User: Which surface of the bacterial protein-N(pi)-phosphohistidine--D-fructose phosphotransferase does this nanobody cover?

Target: MKIVGISACPAGLAHTPMAAKALENAGKKLGYDVKIEQQGSLGQVNKISQAEVDEADFVLLATDQKVIDMDRFKDKPQLKVSIATCIKAPEAVLKKCVNIIESRK

Starting nanobody: EVQLVESGGGLVQPGGSLTLSCAASGFSISDYIMAWYRQAPGKKRELVAFITPGGSTNYMDSVKGRFTISRDNAKNSVYLQMNSLRAEDTAVYYCAATTLEDDLASWGQGTLVTVSS

The two are predicted to dock like this:
Amino acid sequence: MKIVGISACPAGLAHTPMAAKALENAGKKLGYDVKIEQQGSLGQVNKISQAEVDEADFVLLATDQKVIDMDRFKDKPQLKVSIATCIKAPEAVLKKCVNIIESRK
Amino acid sequence: EVQLVESGGGLVQPGGSLTLSCAASGFSISDYIMAWYRQAPGKKRELVAFITPGGSTNYMDSVKGRFTISRDNAKNSVYLQMNSLRAEDTAVYYCAATTLEDDLASWGQGTLVTVSS
């Protein structure tokens, strides 16, 4: 299971990297391959390439706001979750992504 | 007035250890997510570690197993124990406090850690 995603918040300095790290660590614990691009005042950190999108099973948008460069993800199943929920309950968020994939089969 | 004051930085040899402290005043850290960030010369600020009010910890991959974040709510302080230091750990280290509801973090002034022979 490969999940790519974006974390973003208005300031982009504190919550954005926290959500990314929480989701990536939860992925390791659950046995999922998770990569989260951070978008904020520091620009794009850990940017997701088109090749990585093509290999991914699911796109997670860990944000309450618009994110840039969304054309990469137009052909992939997606879920948008508040950044606070991703920090607080990252394992539950990832399990929901997997349930969405499995329910569509 | 809300303040975070970092201390404990200095010059250390590779393989050495340092303990960074962050003392908070003007608020109680009990309900805050507390974090350490660092910024090396010419690089973007990056999250090193954070600890939730409930005590859950998260670390960047390159420091996992070497650094330990902890909190002491009674002393209103947060710590970063840094072991097995490497040259690439050289940076200004910043303490930060935030909540889930707050878009902005409170930041300290930073403390310099230099890892060099």

Advisor: It covers a target loop around Pro10 and Leu13, the helical stretch from Ala14 to Lys28, a loop at Leu42, and a helical patch of Ala84, Ile87 and Lys88. Both its CDR loops and its framework take part. Numbering is sequential along each chain, with no antibody scheme. All structures and outcomes here come from computed predictions of the interface, not from measurements.

User: What does Leu100Tyr in the binder's CDR3 do?

Advisor: It is predicted to boost binding. Leucine rests against the target's Ala84, Ile87 and Lys88, while tyrosine touches only the last two. Its flat ring may fit better against Ile87 and the hydrocarbon stem of Lys88. This variant becomes the template, the best design so far, on which further mutations are made.

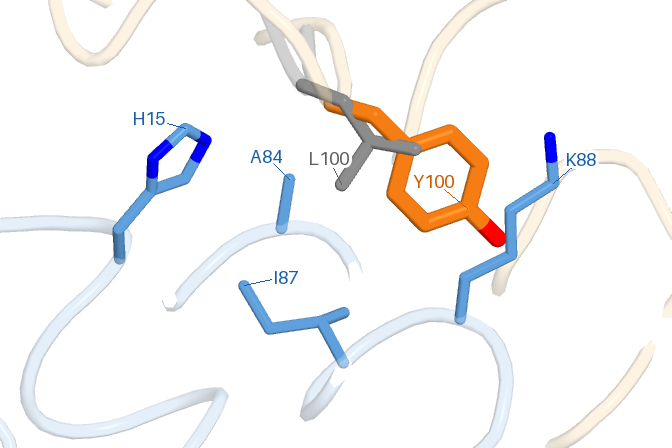
Leu100Tyr, with the old side chain gray, the new one orange, and target His15, Ala84, Ile87 and Lys88 blue. Each close-up shows one of several predicted models, with close polar atoms joined by dashes; the text counts only contacts that most of the models share.

User: And Thr57Ala in CDR2?

Advisor: Computed binding is essentially unchanged. Neither side chain keeps hold of the target. A hydrogen bond from binder Tyr37 to the backbone of target Ala14 disappears at no evident cost. The template keeps Thr57.

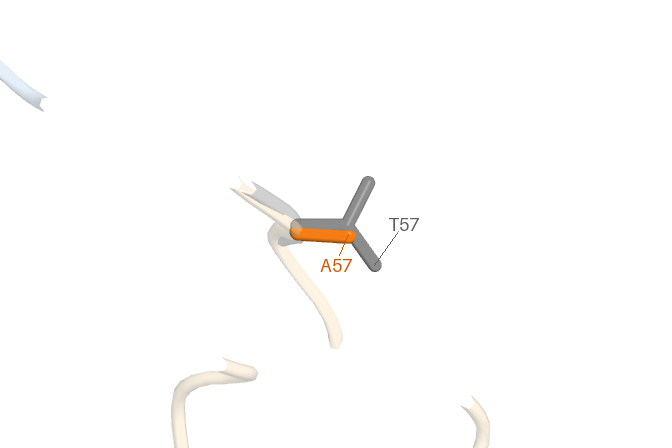
Thr57Ala, with no target residue near enough to draw.

User: What about Tyr100Trp?

Advisor: Predicted affinity is lower, so tyrosine stays. Tryptophan lies against the same target residues, Ile87 and Lys88, and binder Thr98 even gains contact with target Ala14. The contacts do not explain the loss, though the larger ring may fit this patch less well.

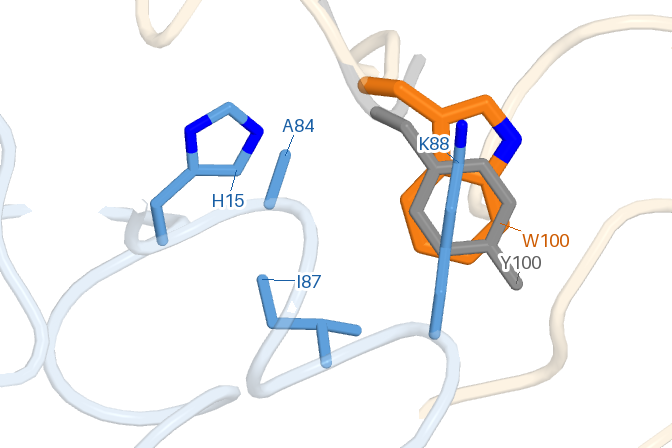
Tyr100Trp beside target His15, Ala84, Ile87 and Lys88.

User: How do Gly54Ser and Ser56Gly in CDR2 fare together with Tyr100Leu?

Advisor: The combination is inferior to the template by the score. Neither CDR2 position has a lasting target contact before or after, and leucine resumes its original packing on target Ala84, Ile87 and Lys88. Losing tyrosine is the likeliest cause, since the first step isolates that difference.

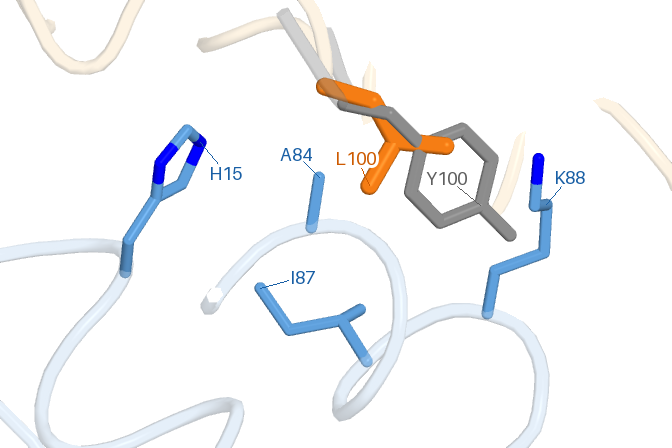
Tyr100Leu near target His15, Ala84, Ile87 and Lys88.

User: What happens with Phe50Gln in CDR2?

Advisor: Computed binding goes down sharply. In the template, the phenyl ring lies against target Met18 and Ile87, joining two hydrophobic parts of the site. With glutamine, the complex has no reliable predicted arrangement. A flexible polar amide is probably a poor substitute for a ring covering those greasy side chains.

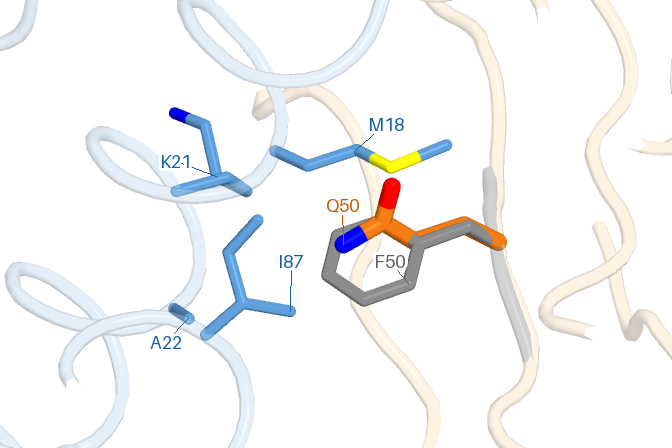
Phe50Gln laid onto the template's pose, with target Met18, Lys21, Ala22 and Ile87.

User: Suppose Ser28Thr in CDR1 comes with Tyr100Leu and Glu101Asp in CDR3?

Advisor: That step is computed to be unfavorable. Binder position 28 has no stable contact either way, and shortening Glu101 removes a faint touch on target His15. Leucine again replaces the ring against target Ile87 and Lys88, which could account for the decline, though the effects are not separated.

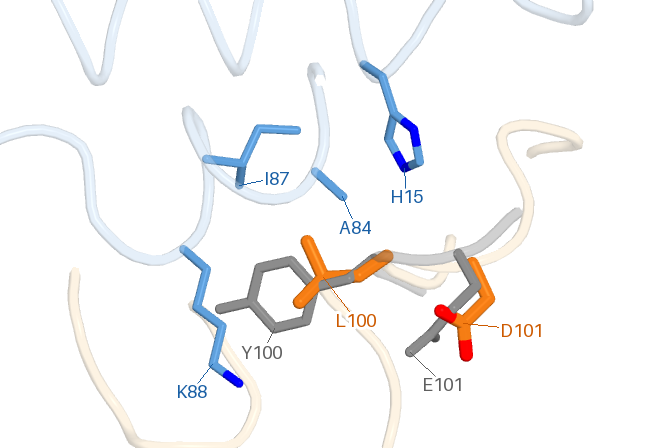
Tyr100Leu and Glu101Asp with target His15, Ala84, Ile87 and Lys88.

User: And Ser28Thr and Tyr100Leu with Asn58Glu in CDR2?

Advisor: Predicted affinity is lower than the template's. Glutamate preserves asparagine's hydrogen bond to target Asn25 and adds packing on target Ala22, while binder Thr28 stays unengaged. Any benefit could be hidden by the return to leucine, so this step cannot judge Glu58 alone.

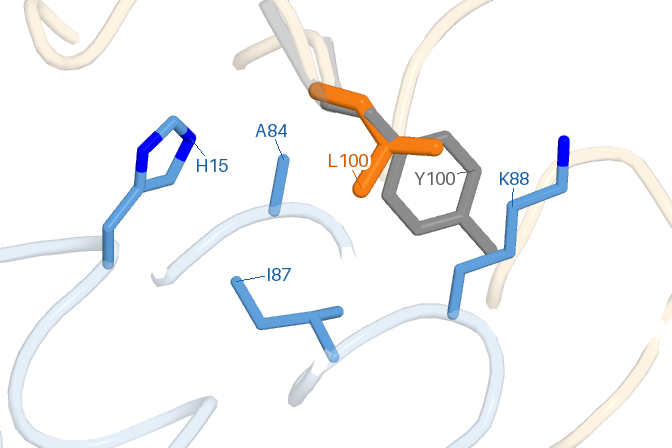
Tyr100Leu alongside target His15, Ala84, Ile87 and Lys88.

User: What comes of Thr98Ser, Asp102Ile and Asp103Trp, all in CDR3?

Advisor: They are predicted to diminish binding greatly, and the variant cannot be placed on the target with confidence. In the template, Thr98 touches target Met18 and Asp102 grazes target His15. Binder Asp103 nestles against target Cys9 and His15 and hydrogen bonds to the backbone of Ala11 and His15. A small carboxylate suits the backbone groups where a loop enters a helix, so bulky tryptophan is a plausible culprit, but any of the three may contribute.

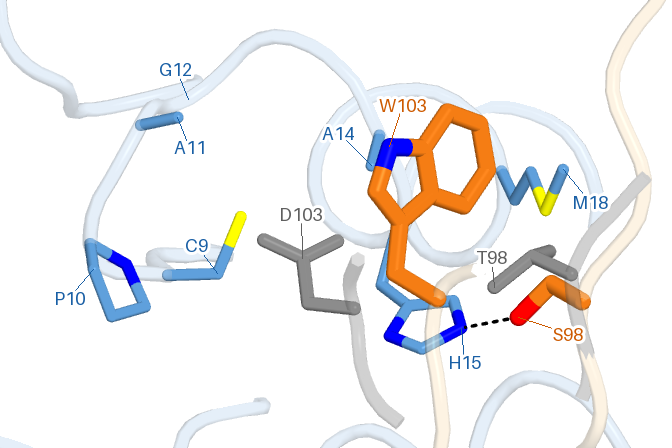
Asp103Trp and Thr98Ser with target Cys9, Pro10, Ala11, Gly12, Ala14, His15 and Met18.

User: How does Tyr100Ile compare?

Advisor: It is far inferior by the score. Tyrosine's packing on target Ile87 and Lys88 gives way to a complex too uncertain to describe. Leucine is equally large and does hold a pose, so shape seems to matter: isoleucine branches next to the backbone and may distort CDR3.

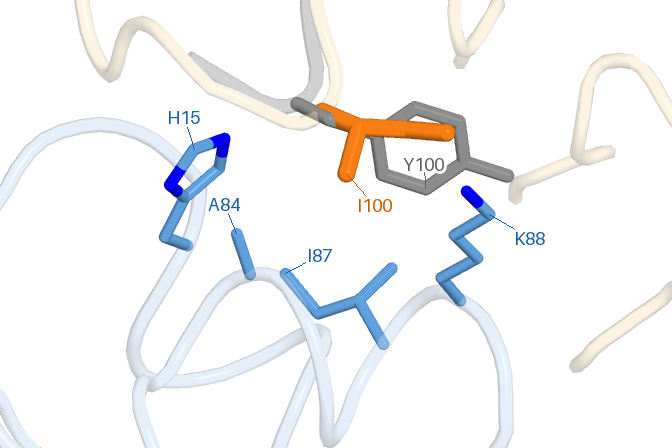
Tyr100Ile with target His15, Ala84, Ile87 and Lys88.

User: What is the effect of Thr52Arg in CDR2?

Advisor: Computed binding goes up. Threonine makes no persistent contact, whereas arginine hydrogen bonds to the backbone of target Ile87. Its length probably carries a donor to a carbonyl that threonine cannot reach. The template now holds Arg52 and Tyr100.

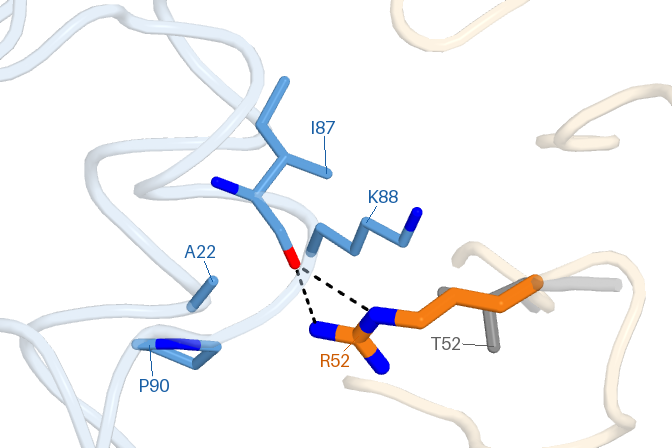
Thr52Arg with target Ala22, Ile87, Lys88 and Pro90.

User: And Thr99Val in CDR3?

Advisor: Predicted affinity is much lower, with no dependable placement of the binder. Thr99 hydrogen bonds to target His15 through its own backbone, which valine also has, so that contact alone does not explain the result. The side chains are similar in shape, suggesting that the hydroxyl helps hold the loop in position.

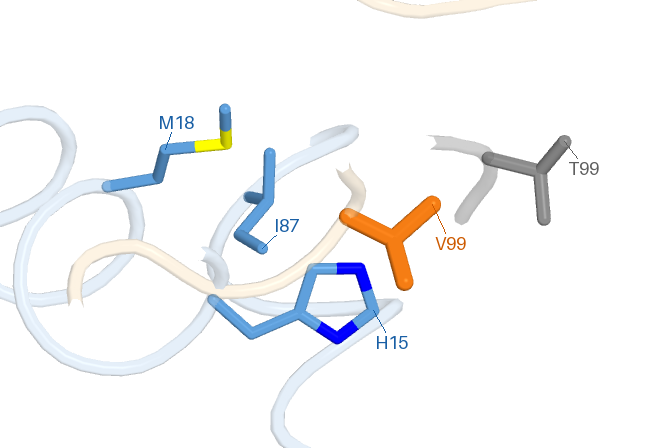
Thr99Val laid onto the template's pose, with target His15, Met18 and Ile87.

User: What about Asp31Ser and Met34Leu in CDR1, plus Tyr100Leu?

Advisor: Together they are computed to be unfavorable. Neither CDR1 position engages the target steadily in either form. Leu100 regains target Ala84, but binder Phe50 loses its contact with target Ile87. Poorer coverage of Ile87 may be the cost.

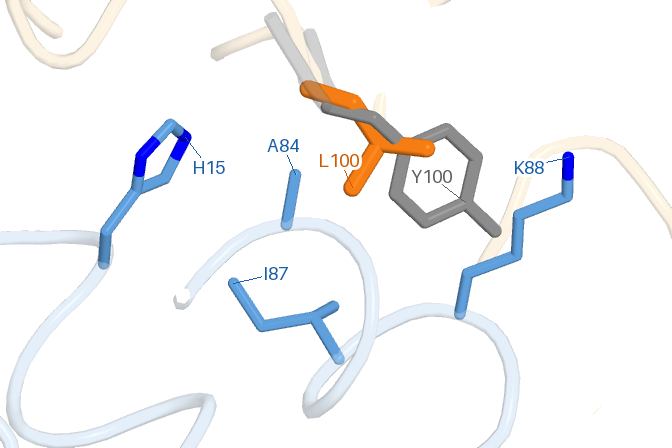
Tyr100Leu shown with target His15, Ala84, Ile87 and Lys88.

User: How does Asn58Met turn out?

Advisor: It is predicted to diminish binding. Methionine spreads over target Lys21, Ala22 and Asn25 but gives up asparagine's hydrogen bond to Asn25. Elsewhere, binder Met60 gains contact with target Lys21, and binder Lys44 loses its hydrogen bond to the backbone of target Leu42. The added packing apparently does not repay the lost polar bonds.

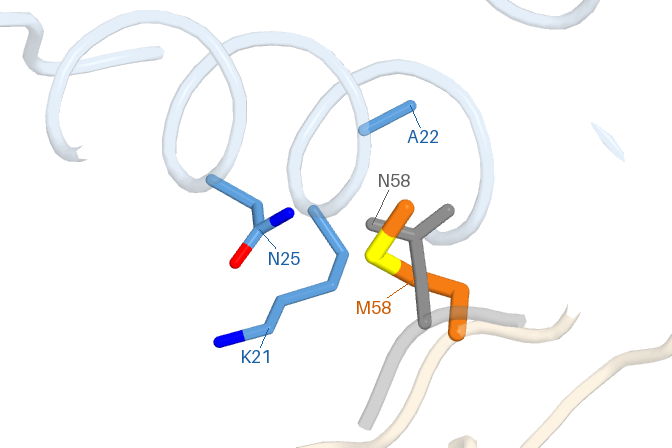
Asn58Met beside target Lys21, Ala22 and Asn25.

User: What if Met34Leu and Asn58Glu are joined by Leu104Thr in CDR3?

Advisor: Predicted affinity is higher, and all three enter the template. Glu58 touches target Ala22 and hydrogen bonds to target Asn25, just as Asn58 does in the preceding template. Binder positions 34 and 104 have no regular contact before or after. The contacts leave the gain unexplained, and no single mutation can take the credit.

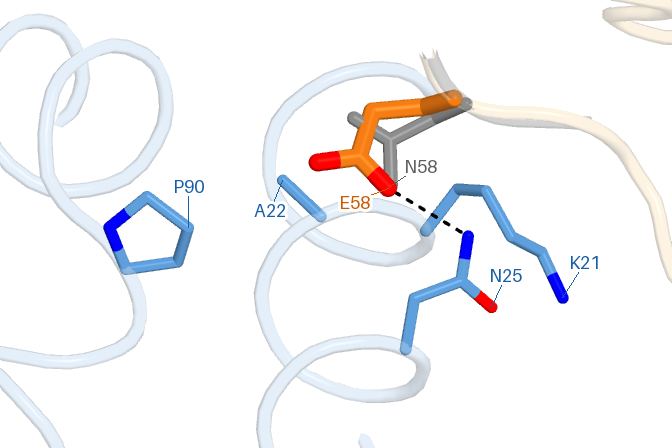
Asn58Glu with target Lys21, Ala22, Asn25 and Pro90.

User: From there, what do Ser28Thr, Tyr100Leu and Thr104Leu do?

Advisor: Computed binding goes down steeply. Thr28 stays out of the interface, Leu100 returns to target Ala84, Ile87 and Lys88, and Leu104 just brushes target Ala11. The drop exceeds those of earlier steps containing Tyr100Leu, which hints that Thr104 matters without isolating it.

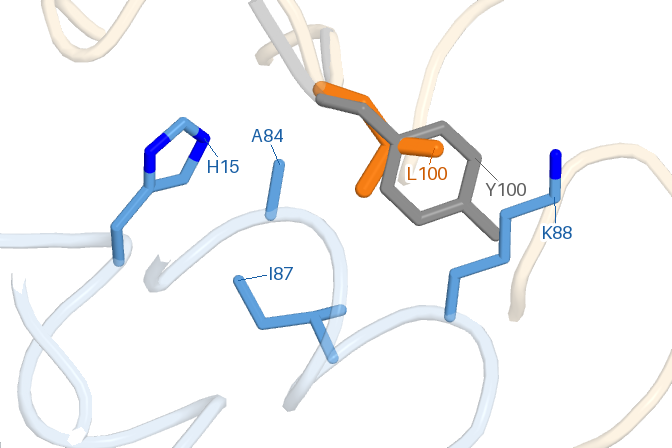
Tyr100Leu next to target His15, Ala84, Ile87 and Lys88.

User: And Tyr100Arg, Glu101Arg and Ala105Leu in CDR3?

Advisor: That set is computed to be strongly unfavorable, so the template stands. Arg100 replaces ring packing with a positive charge near target Lys88, a likely repulsion. Arg101 loses glutamate's light touch on target His15, while Leu105 packs on target Ala14, which alanine only skims.

Other contacts shift too. Binder Ile33 and Arg52 gain packing on target Ile87 and Lys88 respectively, and binder Tyr37 moves from target Pro17 to Met18. Binder Lys44 loses its hydrogen bond to target Leu42, and binder Glu58 leaves target Ala22. The blame cannot be assigned to one mutation.

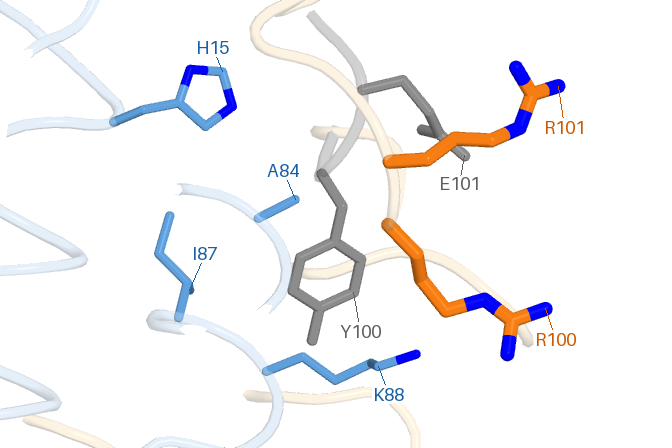
Tyr100Arg and Glu101Arg with target His15, Ala84, Ile87 and Lys88.

User: Which design is best overall?

Advisor: The one carrying Met34Leu, Thr52Arg, Asn58Glu, Leu100Tyr and Leu104Thr. It is far superior to the start by the score, and its interface is predicted with confidence.

Final nanobody: EVQLVESGGGLVQPGGSLTLSCAASGFSISDYILAWYRQAPGKKRELVAFIRPGGSTEYMDSVKGRFTISRDNAKNSVYLQMNSLRAEDTAVYYCAATTYEDDTASWGQGTLVTVSS

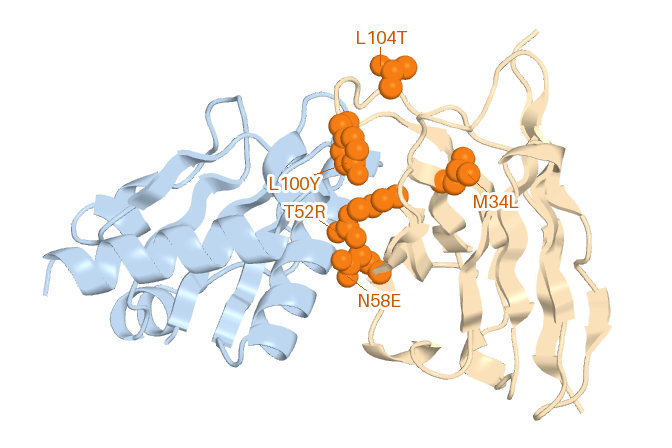
The whole final complex, with the target pale blue, the binder pale orange, and side chains that differ from the start as orange spheres.

User: So what does this target want from a binder?

Advisor: The predictions favor aromatic cover of its hydrophobic patches: binder Phe50 across target Met18 and Ile87, and binder Tyr100 on target Ile87 and Lys88. Binder Ile33, Leu47 and Thr98 also surround Met18.

Around that core, they favor polar partners. A long donor, Arg52, reaches the backbone of target Ile87, and glutamate or asparagine at binder position 58 bonds to target Asn25. In CDR3, they favor keeping Thr99 by target His15 and, less certainly, Asp103 against the target backbone at Ala11, Gly12 and His15. Binder Leu34, Glu58 and Thr104 are supported only as a group. The framework adds salt bridges from Asp61 to target Lys21 and Lys28, and hydrogen bonds from Tyr37 and Lys44 to the target backbone, though no step mutates these.

The predictions disfavor leucine, isoleucine or tryptophan at binder position 100, glutamine at 50, methionine at 58 and valine at 99, and probably also arginine at 100 and bulk at 103. Touching more of the target does not by itself raise predicted affinity.